Substitutions at the interface of an antibody Fv with Hepatospora eriocheir VATF

A helical tyrosine, flanked by polar side chains, marks the site addressed on VATF from Hepatospora eriocheir. The starting Fv lays its light chain against this ring, while its heavy chain covers the same helix and neighbouring loops. All structures and binding effects described here are computed estimates that no experiment has tested.

Target: MSDYSIGVIGDEETIKGLKIGGVEDKGQNIIKVTEEDSKKHISTQFYSLINNKSVVMIFISEFAADKIKNEIDDYDRFIPSILKIPSRKL

Starting Fv: VH: QVQLQQSGPGLVKPSQTLSLTCGISGDSISKSLTTWNWLRQSPSRGLEWLGRTQYYGRWQNDYAVSMKSRITINPDTSRNQFSLQLNSVTPEDTAVYYCARLEIVPGRGDSDIEMVWGRGTLVTVSS VL: QSVLTQPPSASGTPGQRVTISCSGSSSKVKFLLFNWYQQVPGKPPKLLIYYNDYRPSGVSDRFSGSKSGTSASLAISGLQSEDEADYYCEAQGRSSTNKVFGGGTKLTVL

Predicted complex (target, then binder):
């Protein structure tokens, strides 16, 4: 198995579904957020994951992605890939 | 309160290895969301980020591209410190060397970044 | 070989607003994240702005950062004598290991 990890920024249901789907919790790659969390919080966690070279993909719940839309729109790296998911449709 | 204590020789001869140590008090080197960095500053080259180590399920090291062939950063969990080794030094490596801790500080849904620097160690590379 | 260019000096009078620019090269490297540091002589640098425009706790809201394309700007409003220091931008390119500092700007408060 590789040194890579998959980042997650999302609500509890999204995280639960992704863990069942095989995303391994490495202690720092899974960030639980709610709609009450600030843009600064979500953005700081987003950039923290991007700055970790082991993170090859980030799943982000749509409500969280909407809060940091400008950061995601400005993002142009191939790795990590950023994948938006509906928080209620998994 | 986290403090960083730098140690190491201030004079190194060309072609030798520069070795510095940064001791950590007030927190664990294995703390999550934390990176342990080395930087340097000289009049001729300005500020340069050299590299870092962090614990992310295992130790991960990242080095500046320009330094990658000569640099090693090692964590030492038993002594709660991390080191810098820079091989094959030349007078252009003369600088003040800093260790620094960067942490994403958890809050009530409002993250912050805290950065703590060592006092710096002047290292002169000269015969 | 810094790829980030800052003016070597800047000045203002107390109460004024001063901006310090940080310009990347025009073509090869797109910088994603800019940080700013303040360095008072004889001390290590201090983080002033991170991730383009966020302030650490304890940094006055007189300091603000912005990014436009490959360039960044630090603004200091309500200039005070204690703002006299060297200011460095730092940028991260496509790789987290491609970190580059500007050459620094010496701010004089007249």
């Amino acid at each position: 198995m590789s040194d890579y990890s998959i980042g997650v920024i999302g609500d509890e249901e999204t995280i639960k579904g992704l863990k069942i789907g095989g995303v391994e919790d490495k202690g720092q790659n899974i960030i639980k957020v709610t709609e009450e969390d600030s843009k600064k919080h979500i953005s700081t966690q987003f950039y923290s994951l991007i700055n970790n070279k082991s993170v090859v993909m980030i799943f982000i719940s749509e409500f969280a992605a909407d809060k940091i839309k400008n950061e995601i729109d400005d993002y142009d790296r191939f790795i990590p890939s950023i994948l938006k998911i509906p928080s209620r449709k998994l | 309160q986290v403090q960083l204590q730098q140690s190491g020789p201030g004079l190194v001869k060309p072609s030798q290895t520069l070795s510095l140590t940064c001791g950590i008090s007030g927190d664990s080197i294995s703390k999550s969301l934390t990176t342990w960095n080395w930087l340097r500053q000289s009049p001729s080259r300005g500020l340069e980020w050299l590299g870092r180590t962090q614990y992310y399920g295992r130790w991960q090291n990242d080095y500046a591209v320009s330094m990658k062939s000569r640099i090693t950063i090692n964590p030492d969990t038993s002594r709660n410190q991390f080191s810098l080794q820079l091989n094959s030094v030349t007078p252009e490596d003369t600088a003040v060397y800093y260790c620094a801790r960067l942490e994403i500080v958890p809050g009530r849904g409002d993250s912050d970044i805290e950065m703590v620097w060592g006092r710096g160690t002047l290292v002169t590379v000269s015969s | 070989q810094s790829v980030l260019t800052q003016p070597p000096s800047a000045s203002g009078t107390p109460g004024q607003r001063v901006t310090i620019s940080c310009s990347g090269s025009s073509s090869k490297v797109k910088f994603l994240l800019f940080n700013w540091y303040q360095q008072v002589p004889g001390k290590p640098p201090k983080l002033l702005i991170y991730y383009n425009d966020y302030r650490p706790s304890g940094v006055s809201d007189r300091f603000s950062g912005s990014k436009s394309g490959t360039s960044a700007s630090l603004a200091i409003s309500g200039l005070q004598s204690e703002d006299e220091a060297d200011y460095y931008c730092e940028a991260q390119g496509r790789s987290s290991t491609n970190k580059v500092f500007g050459g620094g700007t010496k701010l004089t408060v007249l």

Numbering is sequential along each chain. Antibody residues are marked heavy or light, and all others belong to VATF. Each step modifies the incumbent, the best design so far, and is compared with it.

Step 1. Heavy Q60S+D110Y replaces a CDR-H2 glutamine hydrogen-bonded to Ser54 and a CDR-H3 aspartate bonded to Ser38. The pair is predicted to be severely damaging. Heavy Ser60 only grazes Lys53, and heavy Tyr110 scarcely reaches Ser38 and His41. The lost hydrogen bonds are a likely cause, although their effects cannot be separated.

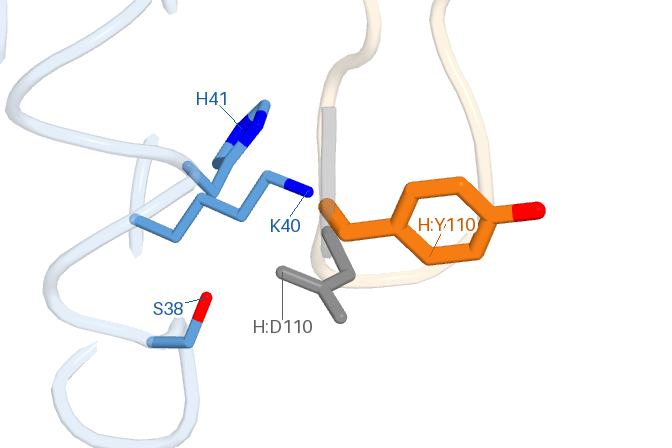
Heavy D110Y is shown with the old side chain in gray, the new one in orange and target Ser38, Lys40 and His41 in blue. Dashes in these pictures mark polar contacts in a single prediction; the text counts only contacts that most of the models share.

Step 2. Heavy G109H adds a side chain to a CDR-H3 glycine whose backbone bonds to Ser38. Predicted to be advantageous, it becomes the incumbent. The histidine rests against Glu36 and retains backbone bonding to Ser38, while heavy Asp110 now meets Lys40. This added packing probably outweighs a backbone bond lost between heavy Ser111 and His41.

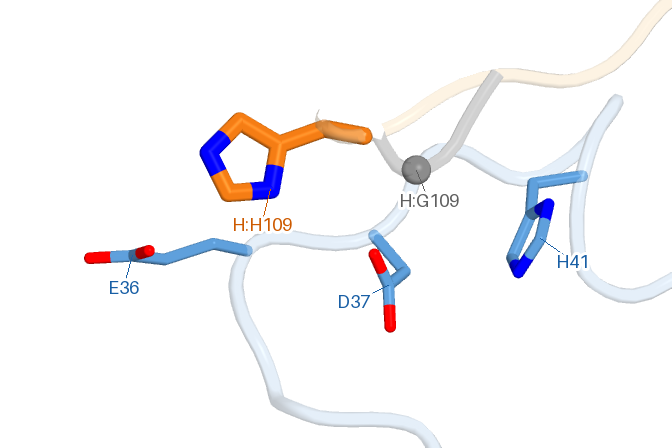
Heavy G109H is shown with target Glu36, Asp37 and His41.

Step 3. Heavy Q60Y + light L32I+Q92Y alters the Ser54 partner, a CDR-L1 leucine lying against Tyr47, Tyr75 and Arg77, and a CDR-L3 glutamine that brushes Asn51 and Arg77. The predicted effect is strongly damaging. Heavy Tyr60 contacts Lys53 and Ser54 without the hydrogen bond, light Ile32 merely skims Asp74, and light Tyr92 finds no lasting partner. Losing the Ser54 bond, the leucine's fit against the aromatic rings, or both may be responsible.

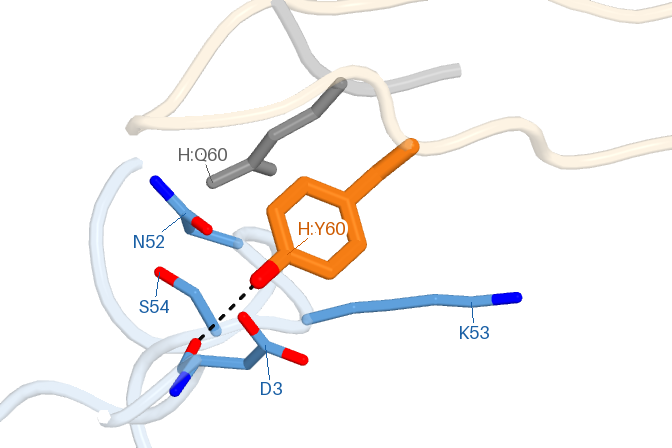
Heavy Q60Y appears beside target Asp3, Asn52, Lys53 and Ser54.

Step 4. Light G93S changes a CDR-L3 glycine whose backbone bonds to Arg77. It is predicted to be tolerated, with no clear gain, so the incumbent stands. The serine makes no stable contact, but new bonds elsewhere, including light Tyr50 to Lys40, may compensate.

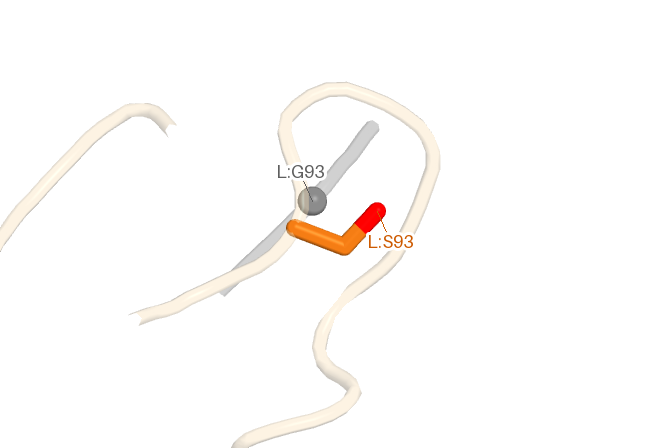
Light G93S is shown with no target residue near enough to draw.

Step 5. Heavy S32D + light K30R exchanges a CDR-H1 serine resting on Gln28 and a CDR-L1 lysine in marginal contact with Asp76. Together they are predicted to be advantageous, and both carry forward. Heavy Asp32 adds a hydrogen bond to Gln28, whereas light Arg30 remains marginal. The new bond is a plausible explanation, though neither substitution is tested alone.

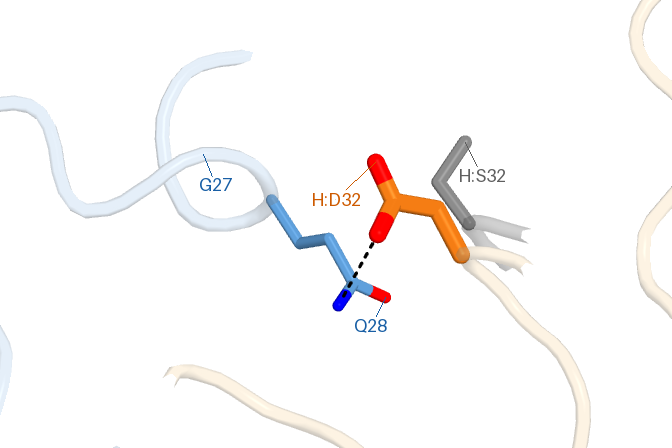
Heavy S32D is shown with target Gly27 and Gln28.

Step 6. Heavy Q60R + light P56V+T97Y replaces the Ser54 partner and two residues, in CDR-L2 and CDR-L3, that lack stable contacts. This combination is predicted to be damaging. Heavy Arg60 bonds to Ser54 and the Asp3 backbone, light Tyr97 lies against Asn51 and Lys53, and light Val56 stays unengaged. The cost may arise elsewhere, since heavy Ser111 releases Gln45 and light Leu32 and light Gln92 lose contacts with Arg77.

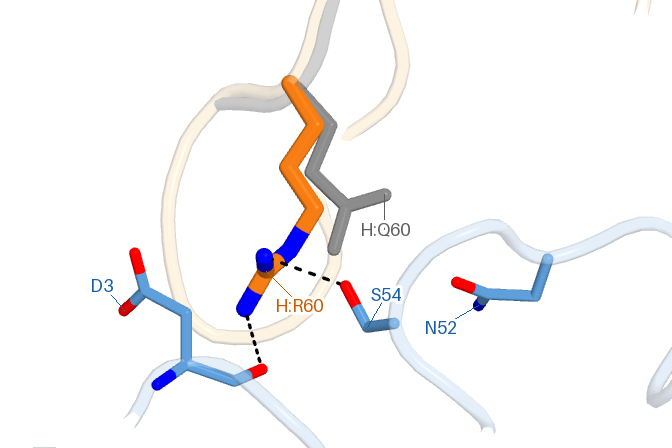
Heavy Q60R appears with target Asp3, Asn52 and Ser54.

Step 7. Heavy D110H+S111L changes adjacent CDR-H3 residues: the aspartate engages Ser38, Lys40 and His41, and the serine bonds to His41 and Gln45 while touching Thr44. The pair is predicted to be severely damaging. No reliable binding arrangement emerges, so the new contacts are unknown. Leucine lacks a hydroxyl and may crowd the helix, but the histidine could also contribute.

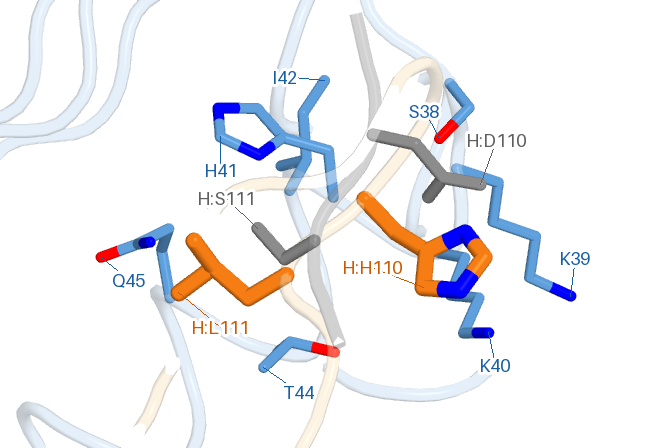
Heavy D110H+S111L is laid onto the earlier design's pose, near target Ser38, Lys40, His41, Thr44 and Gln45.

Step 8. Light Y54R replaces a CDR-L2 tyrosine that lies against Lys40 and Ser43 and bonds to Glu71. This substitution alone is predicted to be strongly damaging, and the Fv can no longer be placed with confidence. Repulsion between the arginine and Lys40 is a reasonable inference.

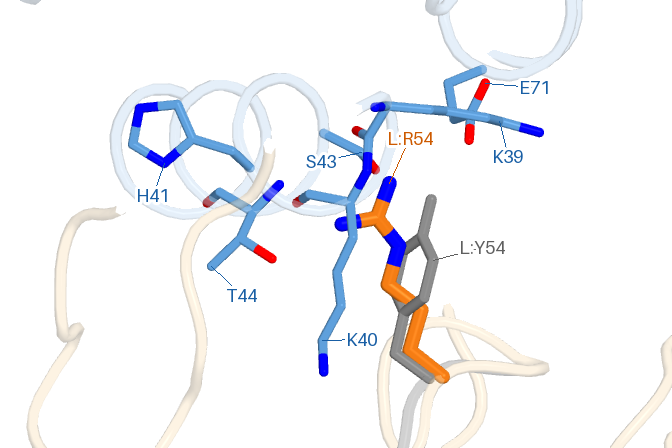
Light Y54R is laid onto the earlier design's pose, near target Lys39, Lys40, Ser43 and Glu71.

Step 9. In heavy L33S+Y56F+I104T + light Y54L, the outgoing heavy residues respectively supply a backbone bond to Gln28, a bond to Ser5 with nearby packing, and contact with Thr44 and Ser48. The light tyrosine meets Lys40, Ser43 and Glu71. The set is predicted to be advantageous and enters the incumbent. Heavy Ser33 keeps the backbone bond, heavy Phe56 trades its hydrogen bond for broader packing, and heavy Thr104 bonds to Ser48. Light Leu54 still covers Lys40 and Ser43, suggesting that the Glu71 bond is dispensable. Threonine may suit the polar helix, but no single substitution can take the credit.

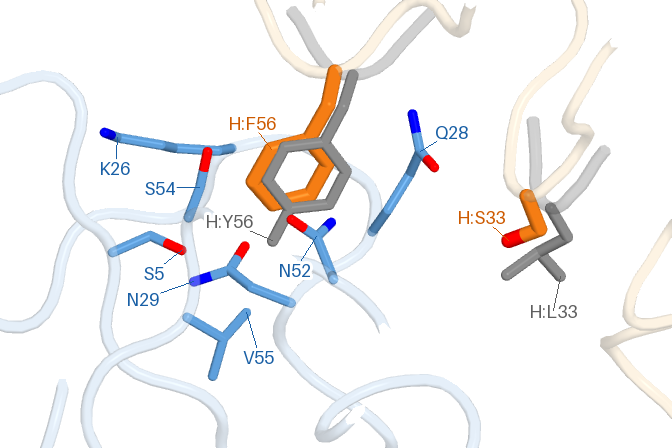
Heavy L33S+Y56F is shown with target Ser5, Lys26, Gln28, Asn29, Asn52 and Ser54.

Step 10. Heavy F56Y+Q60R+P106T alters the ring lying against Ser5 and Gln28, the glutamine bonded to Ser54, and a CDR-H3 proline that grazes Gln45. All three are retained, as the result is predicted to be advantageous. Heavy Tyr56 regains the Ser5 bond, and heavy Thr106 bonds to Gln45. Heavy Arg60 bonds to Ser54 and the Asp3 backbone despite the nearby positive charge of Lys26. The richer hydrogen bonding probably helps, although step 6 shows that this arginine guarantees no gain.

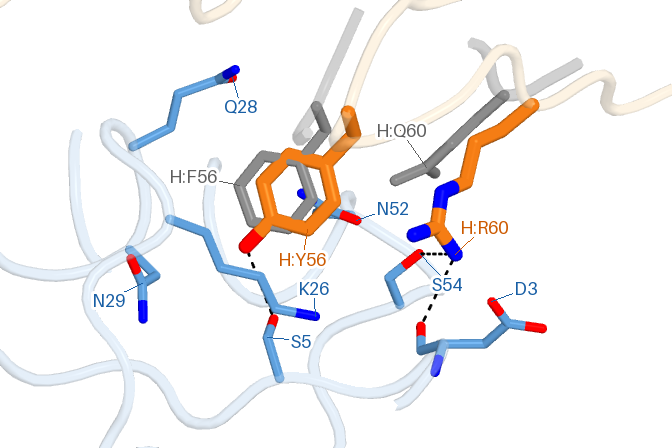
Heavy F56Y+Q60R appears with target Asp3, Ser5, Lys26, Gln28 and Ser54.

Step 11. Heavy D112N neutralizes a CDR-H3 aspartate salt-bridged to Lys40. The change is predicted to be tolerated, leaving the incumbent in place. Asparagine only brushes Lys40 and Thr44, so the bridge appears to contribute little.

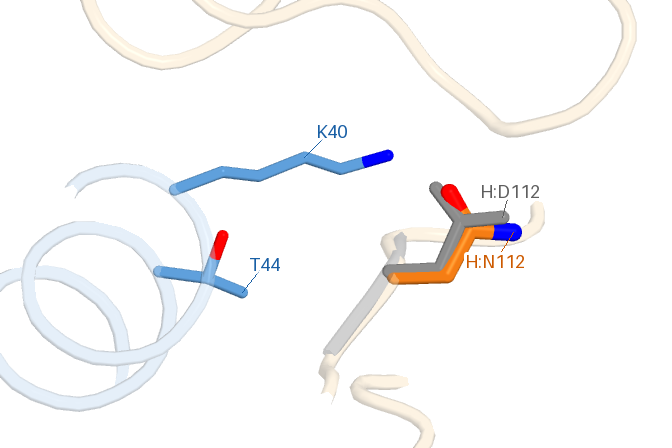
Heavy D112N is shown with target Lys40 and Thr44.

Step 12. Heavy R58K replaces the CDR-H2 arginine paired with Asp3. Lysine is predicted to be tolerated but offers no advantage and is not adopted. The salt bridge persists, suggesting that either positive side chain serves.

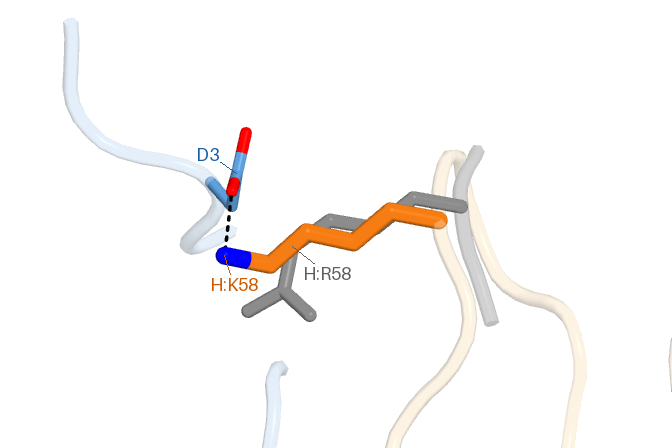
Heavy R58K appears beside target Asp3.

Step 13. Heavy R58E+T104H + light S95Y changes the Asp3 salt-bridge partner, the threonine bonded to Ser48, and a CDR-L3 serine that skims Lys53 and Arg77. The predicted effect is damaging. Light Tyr95 settles against Asn51, Asn52 and Lys53, but heavy Glu58 disengages and heavy His104 hardly reaches the helix. The lost bridge and Ser48 bond, with reduced contact at Gln28, probably outweigh the new packing.

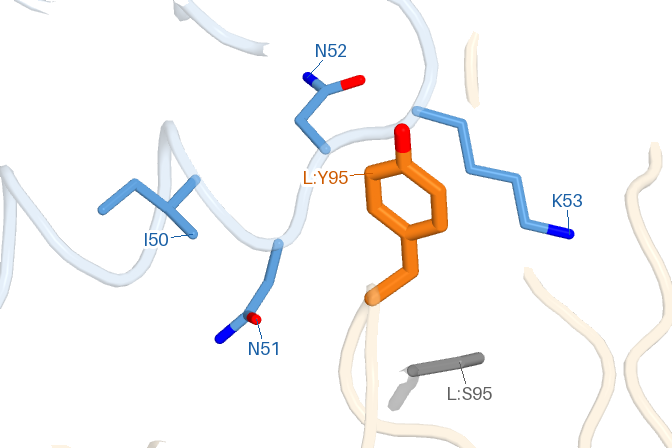
Light S95Y is shown with target Ile50, Asn51, Asn52 and Lys53, the old binder laid onto the new pose.

Step 14. Heavy D32N+S33G+S111I + light Y51L replaces two residues bonded to Gln28, the serine bonded to His41 and Gln45, and a CDR-L2 tyrosine spanning Thr44, Tyr47 and Ser48. Collectively they are predicted to be severely damaging. The modelled complex is too uncertain to assign contacts, although removing three hydroxyl groups plausibly dismantles much of the polar network.

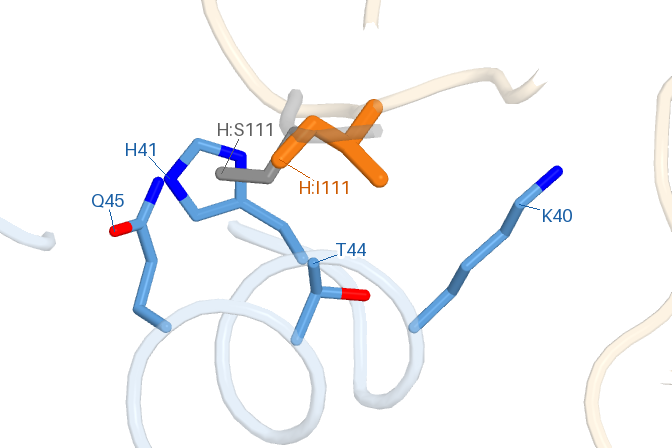
Heavy S111I appears with target Lys40, His41, Thr44 and Gln45.

Step 15. Heavy S33R+R60V+G107A + light R30Q alters, respectively, a Gln28 partner, the arginine bonded to Asp3 and Ser54, a glycine grazing His41, and an arginine now salt-bridged to Asp74 and Asp76. The variant is predicted to be damaging. Heavy Arg33 bonds to Gln28 and Gln45, but heavy Val60, heavy Ala107 and light Gln30 make only glancing contacts. Removing the two established arginines likely costs more than the new one returns.

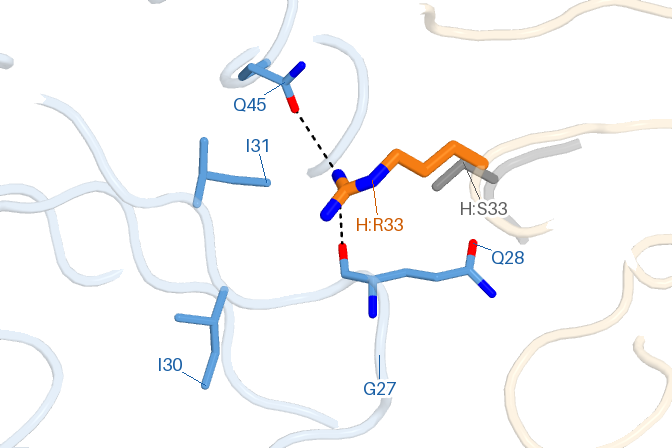
Heavy S33R is shown with target Gly27, Gln28, Ile30, Ile31 and Gln45.

The best design is the incumbent from step 10, which has a confidently modelled interface and is predicted to be far better than the start. It carries heavy S32D+L33S+Q60R+I104T+P106T+G109H and light K30R+Y54L.

Final Fv: VH: QVQLQQSGPGLVKPSQTLSLTCGISGDSISKDSTTWNWLRQSPSRGLEWLGRTQYYGRWRNDYAVSMKSRITINPDTSRNQFSLQLNSVTPEDTAVYYCARLETVTGRHDSDIEMVWGRGTLVTVSS VL: QSVLTQPPSASGTPGQRVTISCSGSSSKVRFLLFNWYQQVPGKPPKLLIYYNDLRPSGVSDRFSGSKSGTSASLAISGLQSEDEADYYCEAQGRSSTNKVFGGGTKLTVL

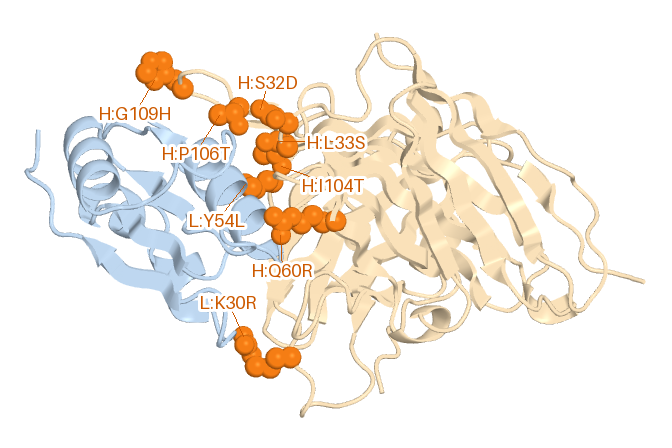
The final complex is shown with the target in pale blue, the Fv in pale orange and side chains that differ from the start as orange spheres.

Along the target helix, the predictions favor small hydroxyl side chains: heavy Thr104 at Ser48, heavy Thr106 at Gln45, and heavy Ser111 at His41 and Gln45. Heavy His109, finally bonded to Asp37, is the only gain isolated by a single substitution. Around Tyr47 they favor hydrophobic and aromatic packing from light Leu32, light Leu33 and light Tyr51, while an uncharged leucine or tyrosine suits light 54 beside Lys40.

At the target's loops, the favored design offers Gln28 polar partners at heavy 32 and 33 and an aromatic ring at heavy 56, with glutamine or arginine at heavy 60 to reach Ser54. Positive charges at heavy 58 and light 30 complement Asp3 and the Asp74 and Asp76 pair, respectively. The predictions argue most directly against arginine at light 54. On evidence from combined substitutions only, they also disfavor bulky aliphatic residues at heavy 111, an acid at heavy 58, and side chains at heavy 60 that give up the Ser54 bond.